# Mutating a minibinder against a Paenibacillus DUF2538 protein

The target was a DUF2538 family protein from an unclassified Paenibacillus.

Target sequence: MYFYNEYHQFNFHVMLEKYPIAQQNAEYRVACYIVAHPEIYEKATRKSWENIFDEWMDTEDFSRGIQLLIDLGLHLYGGGFHRFDLLYGIETWDIGNYSVFKQACEIRKSFA

Starting binder: SMTSLELLQYVEALIVRRIAEVKEEIADLEESGAAETEEGAERYDYYRRKLPQLRALLPKVREDVEEARAAEAAAQ

The two are predicted to dock like this:
Amino acid sequence: MYFYNEYHQFNFHVMLEKYPIAQQNAEYRVACYIVAHPEIYEKATRKSWENIFDEWMDTEDFSRGIQLLIDLGLHLYGGGFHRFDLLYGIETWDIGNYSVFKQACEIRKSFA
Amino acid sequence: SMTSLELLQYVEALIVRRIAEVKEEIADLEESGAAETEEGAERYDYYRRKLPQLRALLPKVREDVEEARAAEAAAQ
């Protein structure tokens, strides 16, 4: 399984403990994987964080690449109704975040 | 539903198309002299930053396409 770095991997295991259903549900698992990303997780720990994708994420000042990963996570978590711009992602992401995109898609597909 | 191979092939096609588009935009801005105007310079800088990012990503995506192709063949 690909992780952006050691913190991403650590955060993911913490998220799986917080949301044990993610071990059996692809929608929850991909949501946990995305919000475990260090740049998202770090900000989440400074907030009142009750839902995996919480309201404050809509107004938080994330980089464009990270905003696109959040959009991807909402898209995969919510059954595809949340908008996601793949072309914009491809021209914004570095190799590491492209690899997160690829892994997120594999996680969502693994239980289909 | 889309396979991993189909998704990665789509991503590869998007990158190839976008590289061509960005190159054309850069060439047009240079040939017209618009790159030296205030508005044109902003667009020019944007595309010049995007081109190397896209070029750096393409080999990785191509590697992933070949890996996915091999995985599909092994599963057949």

All structures and binding effects described here were computed, not measured at the bench.

## The helices facing target Ile90, Glu91 and Tyr98

The first round mutated binder alanine 56 to asparagine and leucine 57 to tyrosine, and the model returned far weaker binding than for the start. Ala56 had only grazed target Ile95, whereas Leu57 had nestled against Ile90, Ile95 and Tyr98. The mutant could not be placed reliably. A tyrosine ring may have crowded that hydrophobic patch, though the two mutations were not separated.

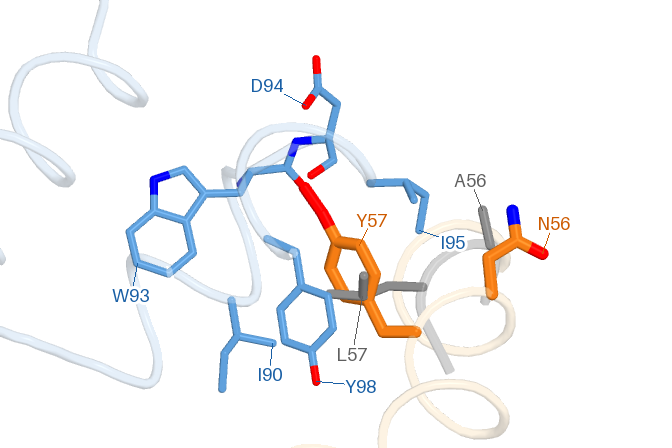
Leucine 57 to tyrosine and alanine 56 to asparagine, with old side chains gray, new ones orange, and target residues including Ile90, Ile95 and Tyr98 blue. Here and below, any dashes link polar atoms that lie close in one sampled model; only those that persist from model to model count as bonds in the text.

Next came lysine 50 to histidine with glutamine 53 to lysine, and predicted affinity was about maintained. His50 kept the hydrogen bond to the backbone of target Glu91 but lost lysine's packing there, while position 53 stayed marginal. The starting sequence remained the working design.

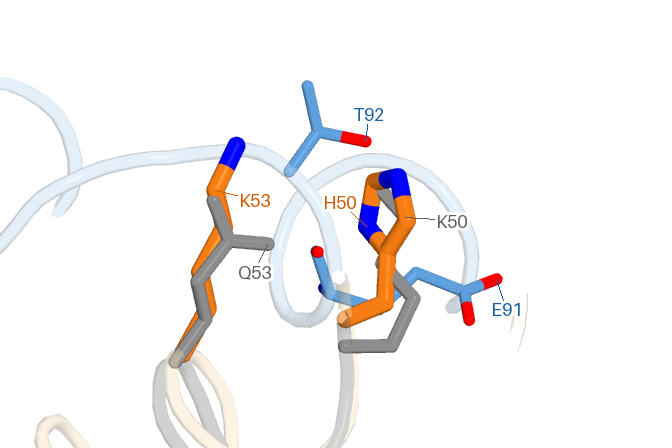
Lysine 50 to histidine and glutamine 53 to lysine, beside target Glu91 and Thr92.

For arginine 18 to histidine with leucine 54 to serine, the computed verdict was unfavorable. Arg18 had lain against target Leu87 and formed a salt bridge with Glu91; the shorter, mostly neutral histidine merely rested on Glu91. Ser54 gave up leucine's contacts with target Ile90 and Glu91, and binder Leu57 also left Ile90. Either mutation could have been responsible, and neither was kept.

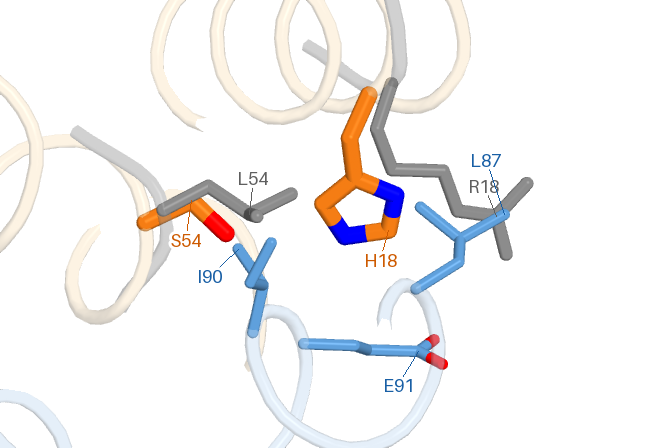
Arginine 18 to histidine and leucine 54 to serine, with target Leu87, Ile90 and Glu91.

Modelling valine 61 to proline gave greatly impaired binding. Valine had leaned on target Tyr98, and the mutant had no trustworthy pose. Proline lacks the amide hydrogen that a helix relies on, so it probably disturbed the binder's second helix.

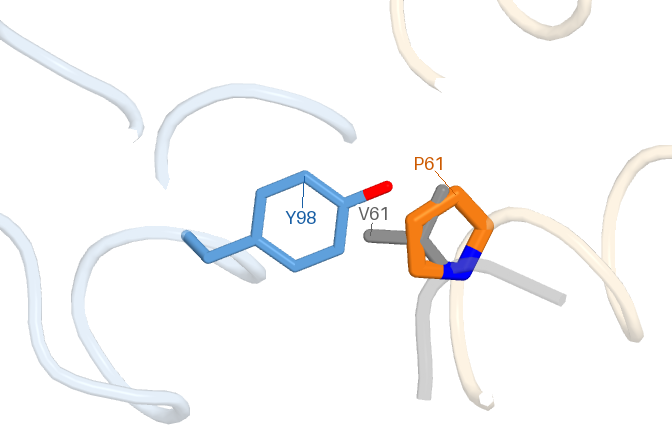
Valine 61 to proline, next to target Tyr98.

With leucine 14 to proline and leucine 54 to alanine, predicted affinity fell steeply. Leu14 had covered target Leu86 and Ile90, and Leu54 had met Ile90 and Glu91. No convincing complex emerged, plausibly reflecting a distorted first helix, lost hydrophobic surface, or both.

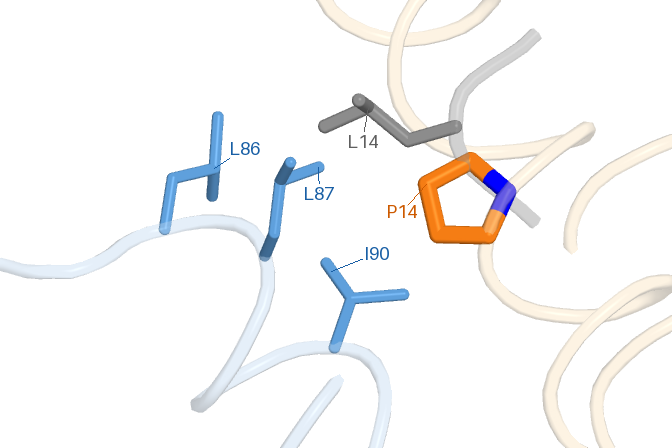
Leucine 14 to proline, opposite target Leu86, Leu87 and Ile90.

The model's verdict on leucine 54 to methionine was favorable, and this became the working design. Leucine had touched target Ile90 and Glu91, while methionine at this stage touched only Glu91. Its flexible, unbranched chain may have fitted more easily, but the contacts did not explain the gain.

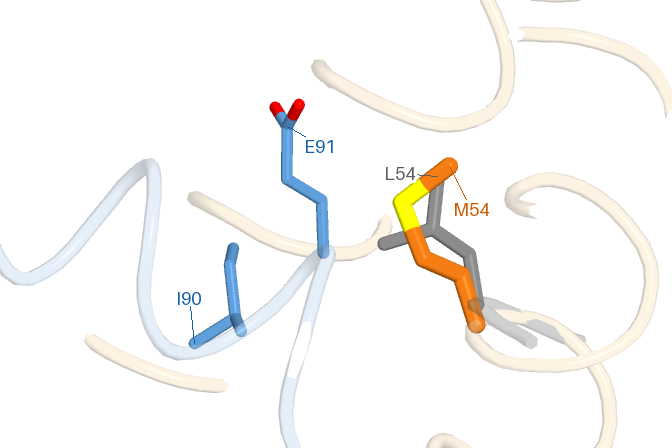
Leucine 54 to methionine, by target Ile90 and Glu91.

## The binder's amino-terminal region and second helix

Serine 4 to threonine left modelled binding essentially unaltered and was not kept. In the working design, serine only brushed target Lys109. Threonine brushed Glu106 as well, while binder Leu57 lost its contact with target Ile90.

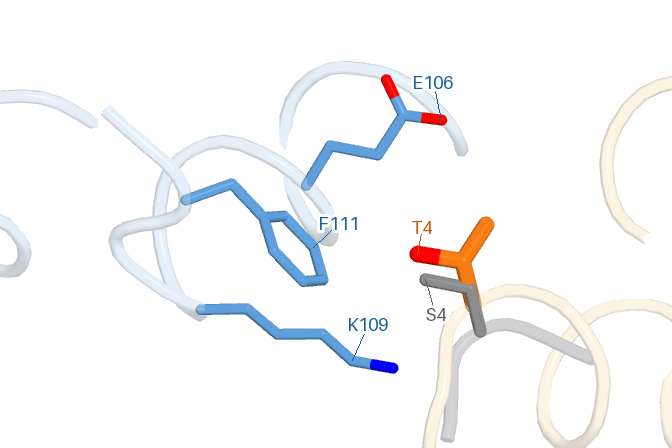
Serine 4 to threonine, near target Glu106, Lys109 and Phe111.

Leucine 8 to arginine was paired with glutamate 67 to aspartate, and expected affinity worsened sharply. Leu8 had made glancing contact with target Tyr98, as had Glu67 with Lys102. The mutant found no dependable placement, which the loss of such light contacts alone did not explain.

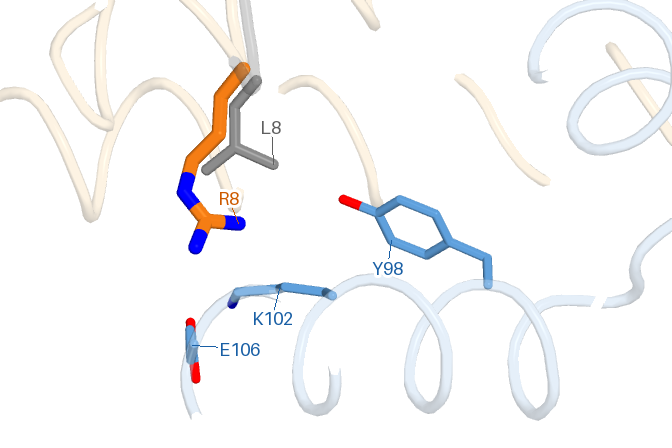
Leucine 8 to arginine, superposed on the earlier design's pose, with target Tyr98, Lys102 and Glu106.

On tyrosine 46 to lysine with leucine 57 to glutamine, the prediction was strongly unfavorable. Tyr46 had hydrogen-bonded to target Glu91, and Leu57 had sat among Ile90, Ile95 and Tyr98. With no credible pose to inspect, the lost tyrosine and a polar amide in a greasy site were both suspects.

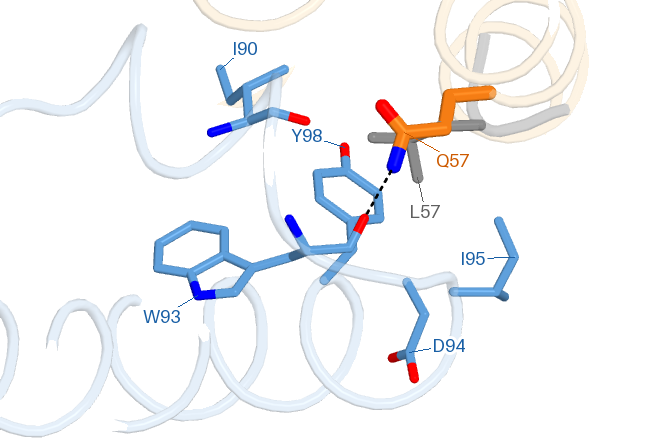
Leucine 57 to glutamine, amid target Ile90, Ile95 and Tyr98.

The model gave much poorer binding for serine 4 to aspartate with methionine 54 to tyrosine. Ser4 had skimmed target Lys109 and Met54 had rested on Glu91; the new arrangement was uncertain. A rigid ring may have been too bulky at 54, or the aspartate may have been repelled by target Glu106.

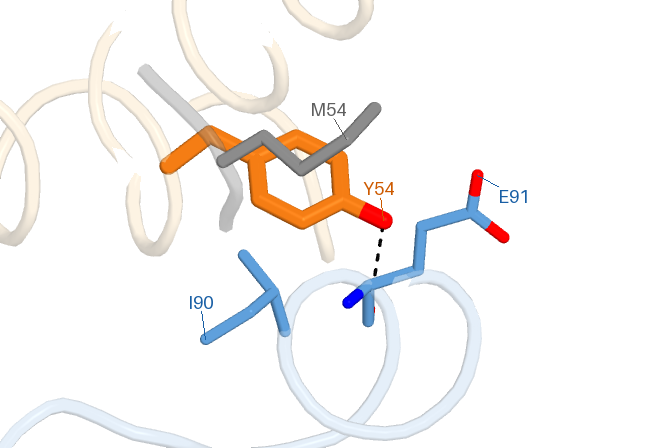
Methionine 54 to tyrosine, alongside target Ile90 and Glu91.

Serine 4 to threonine returned with leucine 8 to phenylalanine, and predicted affinity dropped heavily. The original residues had scarcely reached target Lys109 and Tyr98, respectively, yet the mutant could not be docked with confidence. Since threonine alone had been neutral, phenylalanine was the likelier cause, perhaps through its bulk.

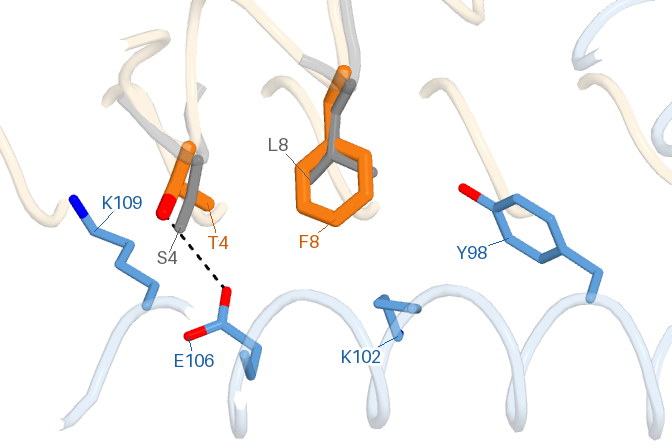
Serine 4 to threonine and leucine 8 to phenylalanine, facing target Tyr98, Lys102, Glu106 and Lys109.

For threonine 3 to serine, the computed verdict was neutral. Either side chain at this loop position only grazed target Lys109, so the methyl group apparently mattered little. Threonine stayed.

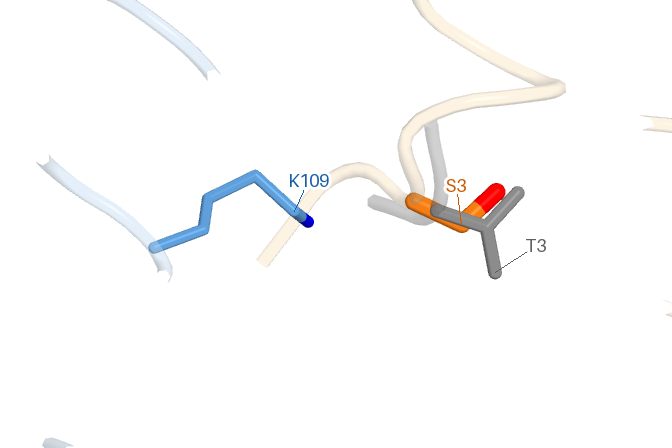
Threonine 3 to serine, near target Lys109.

## Around the target's Trp93 loop

Modelling lysine 50 to alanine with alanine 56 to leucine gave improved binding, and both entered the working design. Lys50 by then barely reached target Glu91 and Thr92, whereas alanine settled against Glu91. Leu56, like its predecessor, only skimmed target Ile95. Meanwhile, binder Tyr46 gained packing with target Glu91, and binder Gln53 met target Trp93 and hydrogen-bonded to its backbone. Removing the long lysine may have let its neighbors approach, although neither mutation was tested alone.

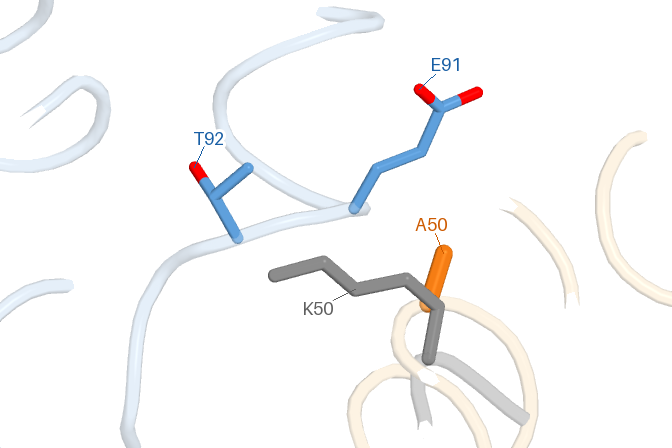
Lysine 50 to alanine, beside target Glu91 and Thr92.

After isoleucine 15 to valine, predicted affinity held about level. Both branched side chains lay against target Ile90, suggesting that the extra carbon was dispensable. The working design retained isoleucine.

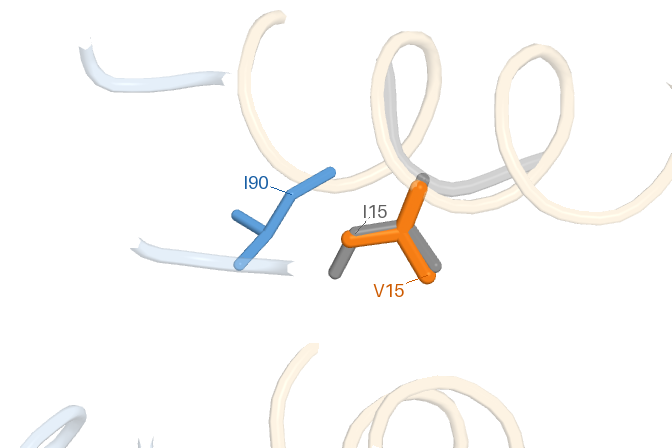
Isoleucine 15 to valine, opposite target Ile90.

Glutamine 53 to asparagine with leucine 56 to histidine drew a favorable prediction, and the pair was carried forward. Gln53 had contacted target Thr92 and Trp93, bonding to the latter's backbone. The shorter asparagine hydrogen-bonded to the backbone of Ile90, Glu91 and Trp93 while lying against Glu91 and Thr92. His56 packed against target Ile95, which leucine had only brushed. Where a helix ends, backbone groups are left free for a side-chain amide, which may explain the asparagine's fit, but His56 could equally have contributed.

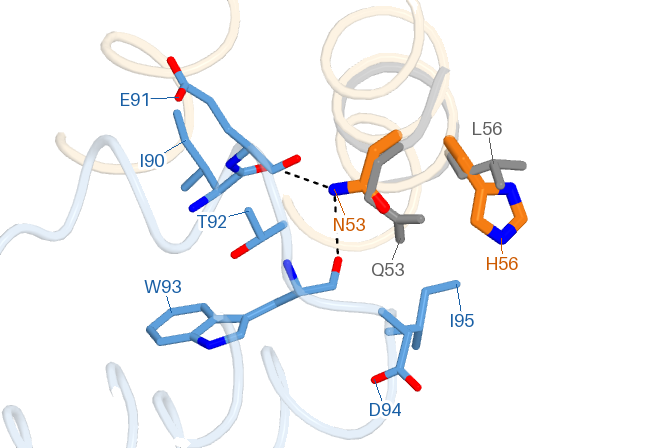
Glutamine 53 to asparagine and leucine 56 to histidine, along target Ile90 through Ile95.

For asparagine 53 to tyrosine with valine 61 to methionine, the model reported severely impaired binding. Asn53 had supplied those backbone bonds and Val61 had abutted target Tyr98. No reliable complex formed. Tyrosine probably could not reproduce the compact amide's bonding, and methionine may have crowded Tyr98.

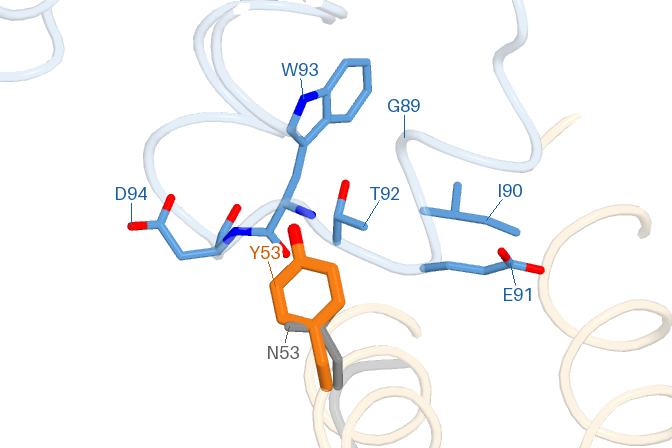
Asparagine 53 to tyrosine, overlaid on the earlier design's pose, with target Gly89 through Asp94.

## Along the binder's first helix

Leucine 8 to arginine and glutamate 67 to aspartate were retried on the updated working design, and predicted affinity again plunged. Here Leu8 had rested on target Lys102, which Glu67 grazed, and the mutant's position was unresolved. Putting a positive charge beside that lysine while shortening a nearby acid may have been electrostatically costly.

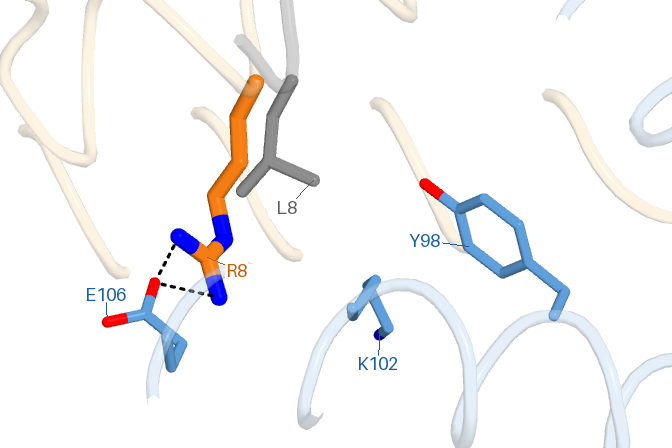
Leucine 8 to arginine, by target Tyr98, Lys102 and Glu106.

The computed verdict on arginine 18 to lysine was unfavorable, so arginine stayed. Lysine preserved the salt bridge and packing with target Glu91 but lost Leu87, and binder Tyr46 came away from target Tyr88. Charge alone seemed insufficient; arginine's reach and broad guanidinium group probably mattered too.

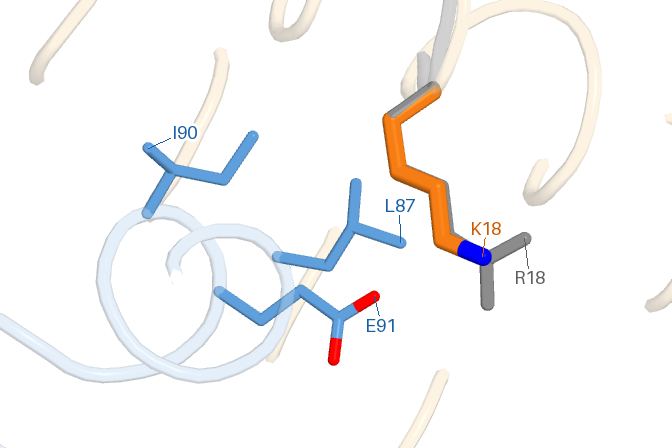
Arginine 18 to lysine, with target Leu87, Ile90 and Glu91.

Leucine 7 to valine with arginine 18 to tyrosine gave far weaker modelled binding. Leu7 had spanned target Phe101 and Cys105, and Arg18 had engaged Leu87 and Glu91. No pose was convincing. Valine may have fallen short of its patch, and tyrosine could not supply the salt bridge.

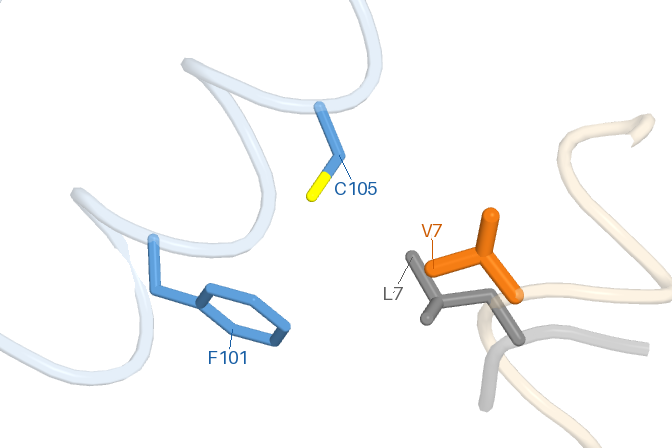
Leucine 7 to valine, facing target Phe101 and Cys105.

## The whole interface

The best design carried lysine 50 to alanine, glutamine 53 to asparagine, leucine 54 to methionine and alanine 56 to histidine. It was predicted to bind far better than the start, with a confidently modelled interface.

Final binder: SMTSLELLQYVEALIVRRIAEVKEEIADLEESGAAETEEGAERYDYYRRALPNMRHLLPKVREDVEEARAAEAAAQ

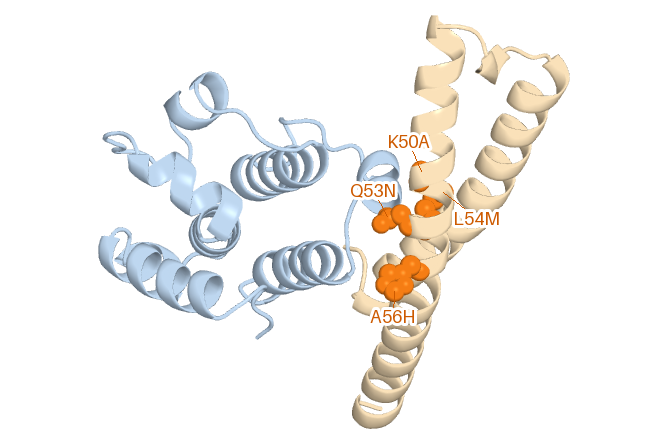
The final complex, with the target pale blue, the binder pale orange, and side chains that differ from the start as orange spheres.

The predictions favored a hydrophobic face built from both binder helices. Leu7 and Val11 covered target Phe101; Tyr10, Leu14 and Ile15 lined the target's Leu86, Leu87 and Ile90; and Leu57 and Val61 met target Tyr98. Polar anchors flanked this face, with Arg18 and Tyr46 holding target Glu91, and Asp64, never mutated, bonding to target Tyr98 and Lys102.

The predicted gains all lay opposite target Ile90 through Ile95. They came from a flexible methionine at 54 and from paired mutations that left a small residue at 50, a short backbone-binding amide at 53 and a histidine against Ile95 at 56. Conservative mutations at 3, 4 and 15 made little difference. The predictions disfavored proline in the helices and replacement of Arg18, even by lysine. Less certainly, since these came in pairs, they argued against arginine or phenylalanine at 8, tyrosine at 53, 54 or 57, and glutamine in place of Leu57.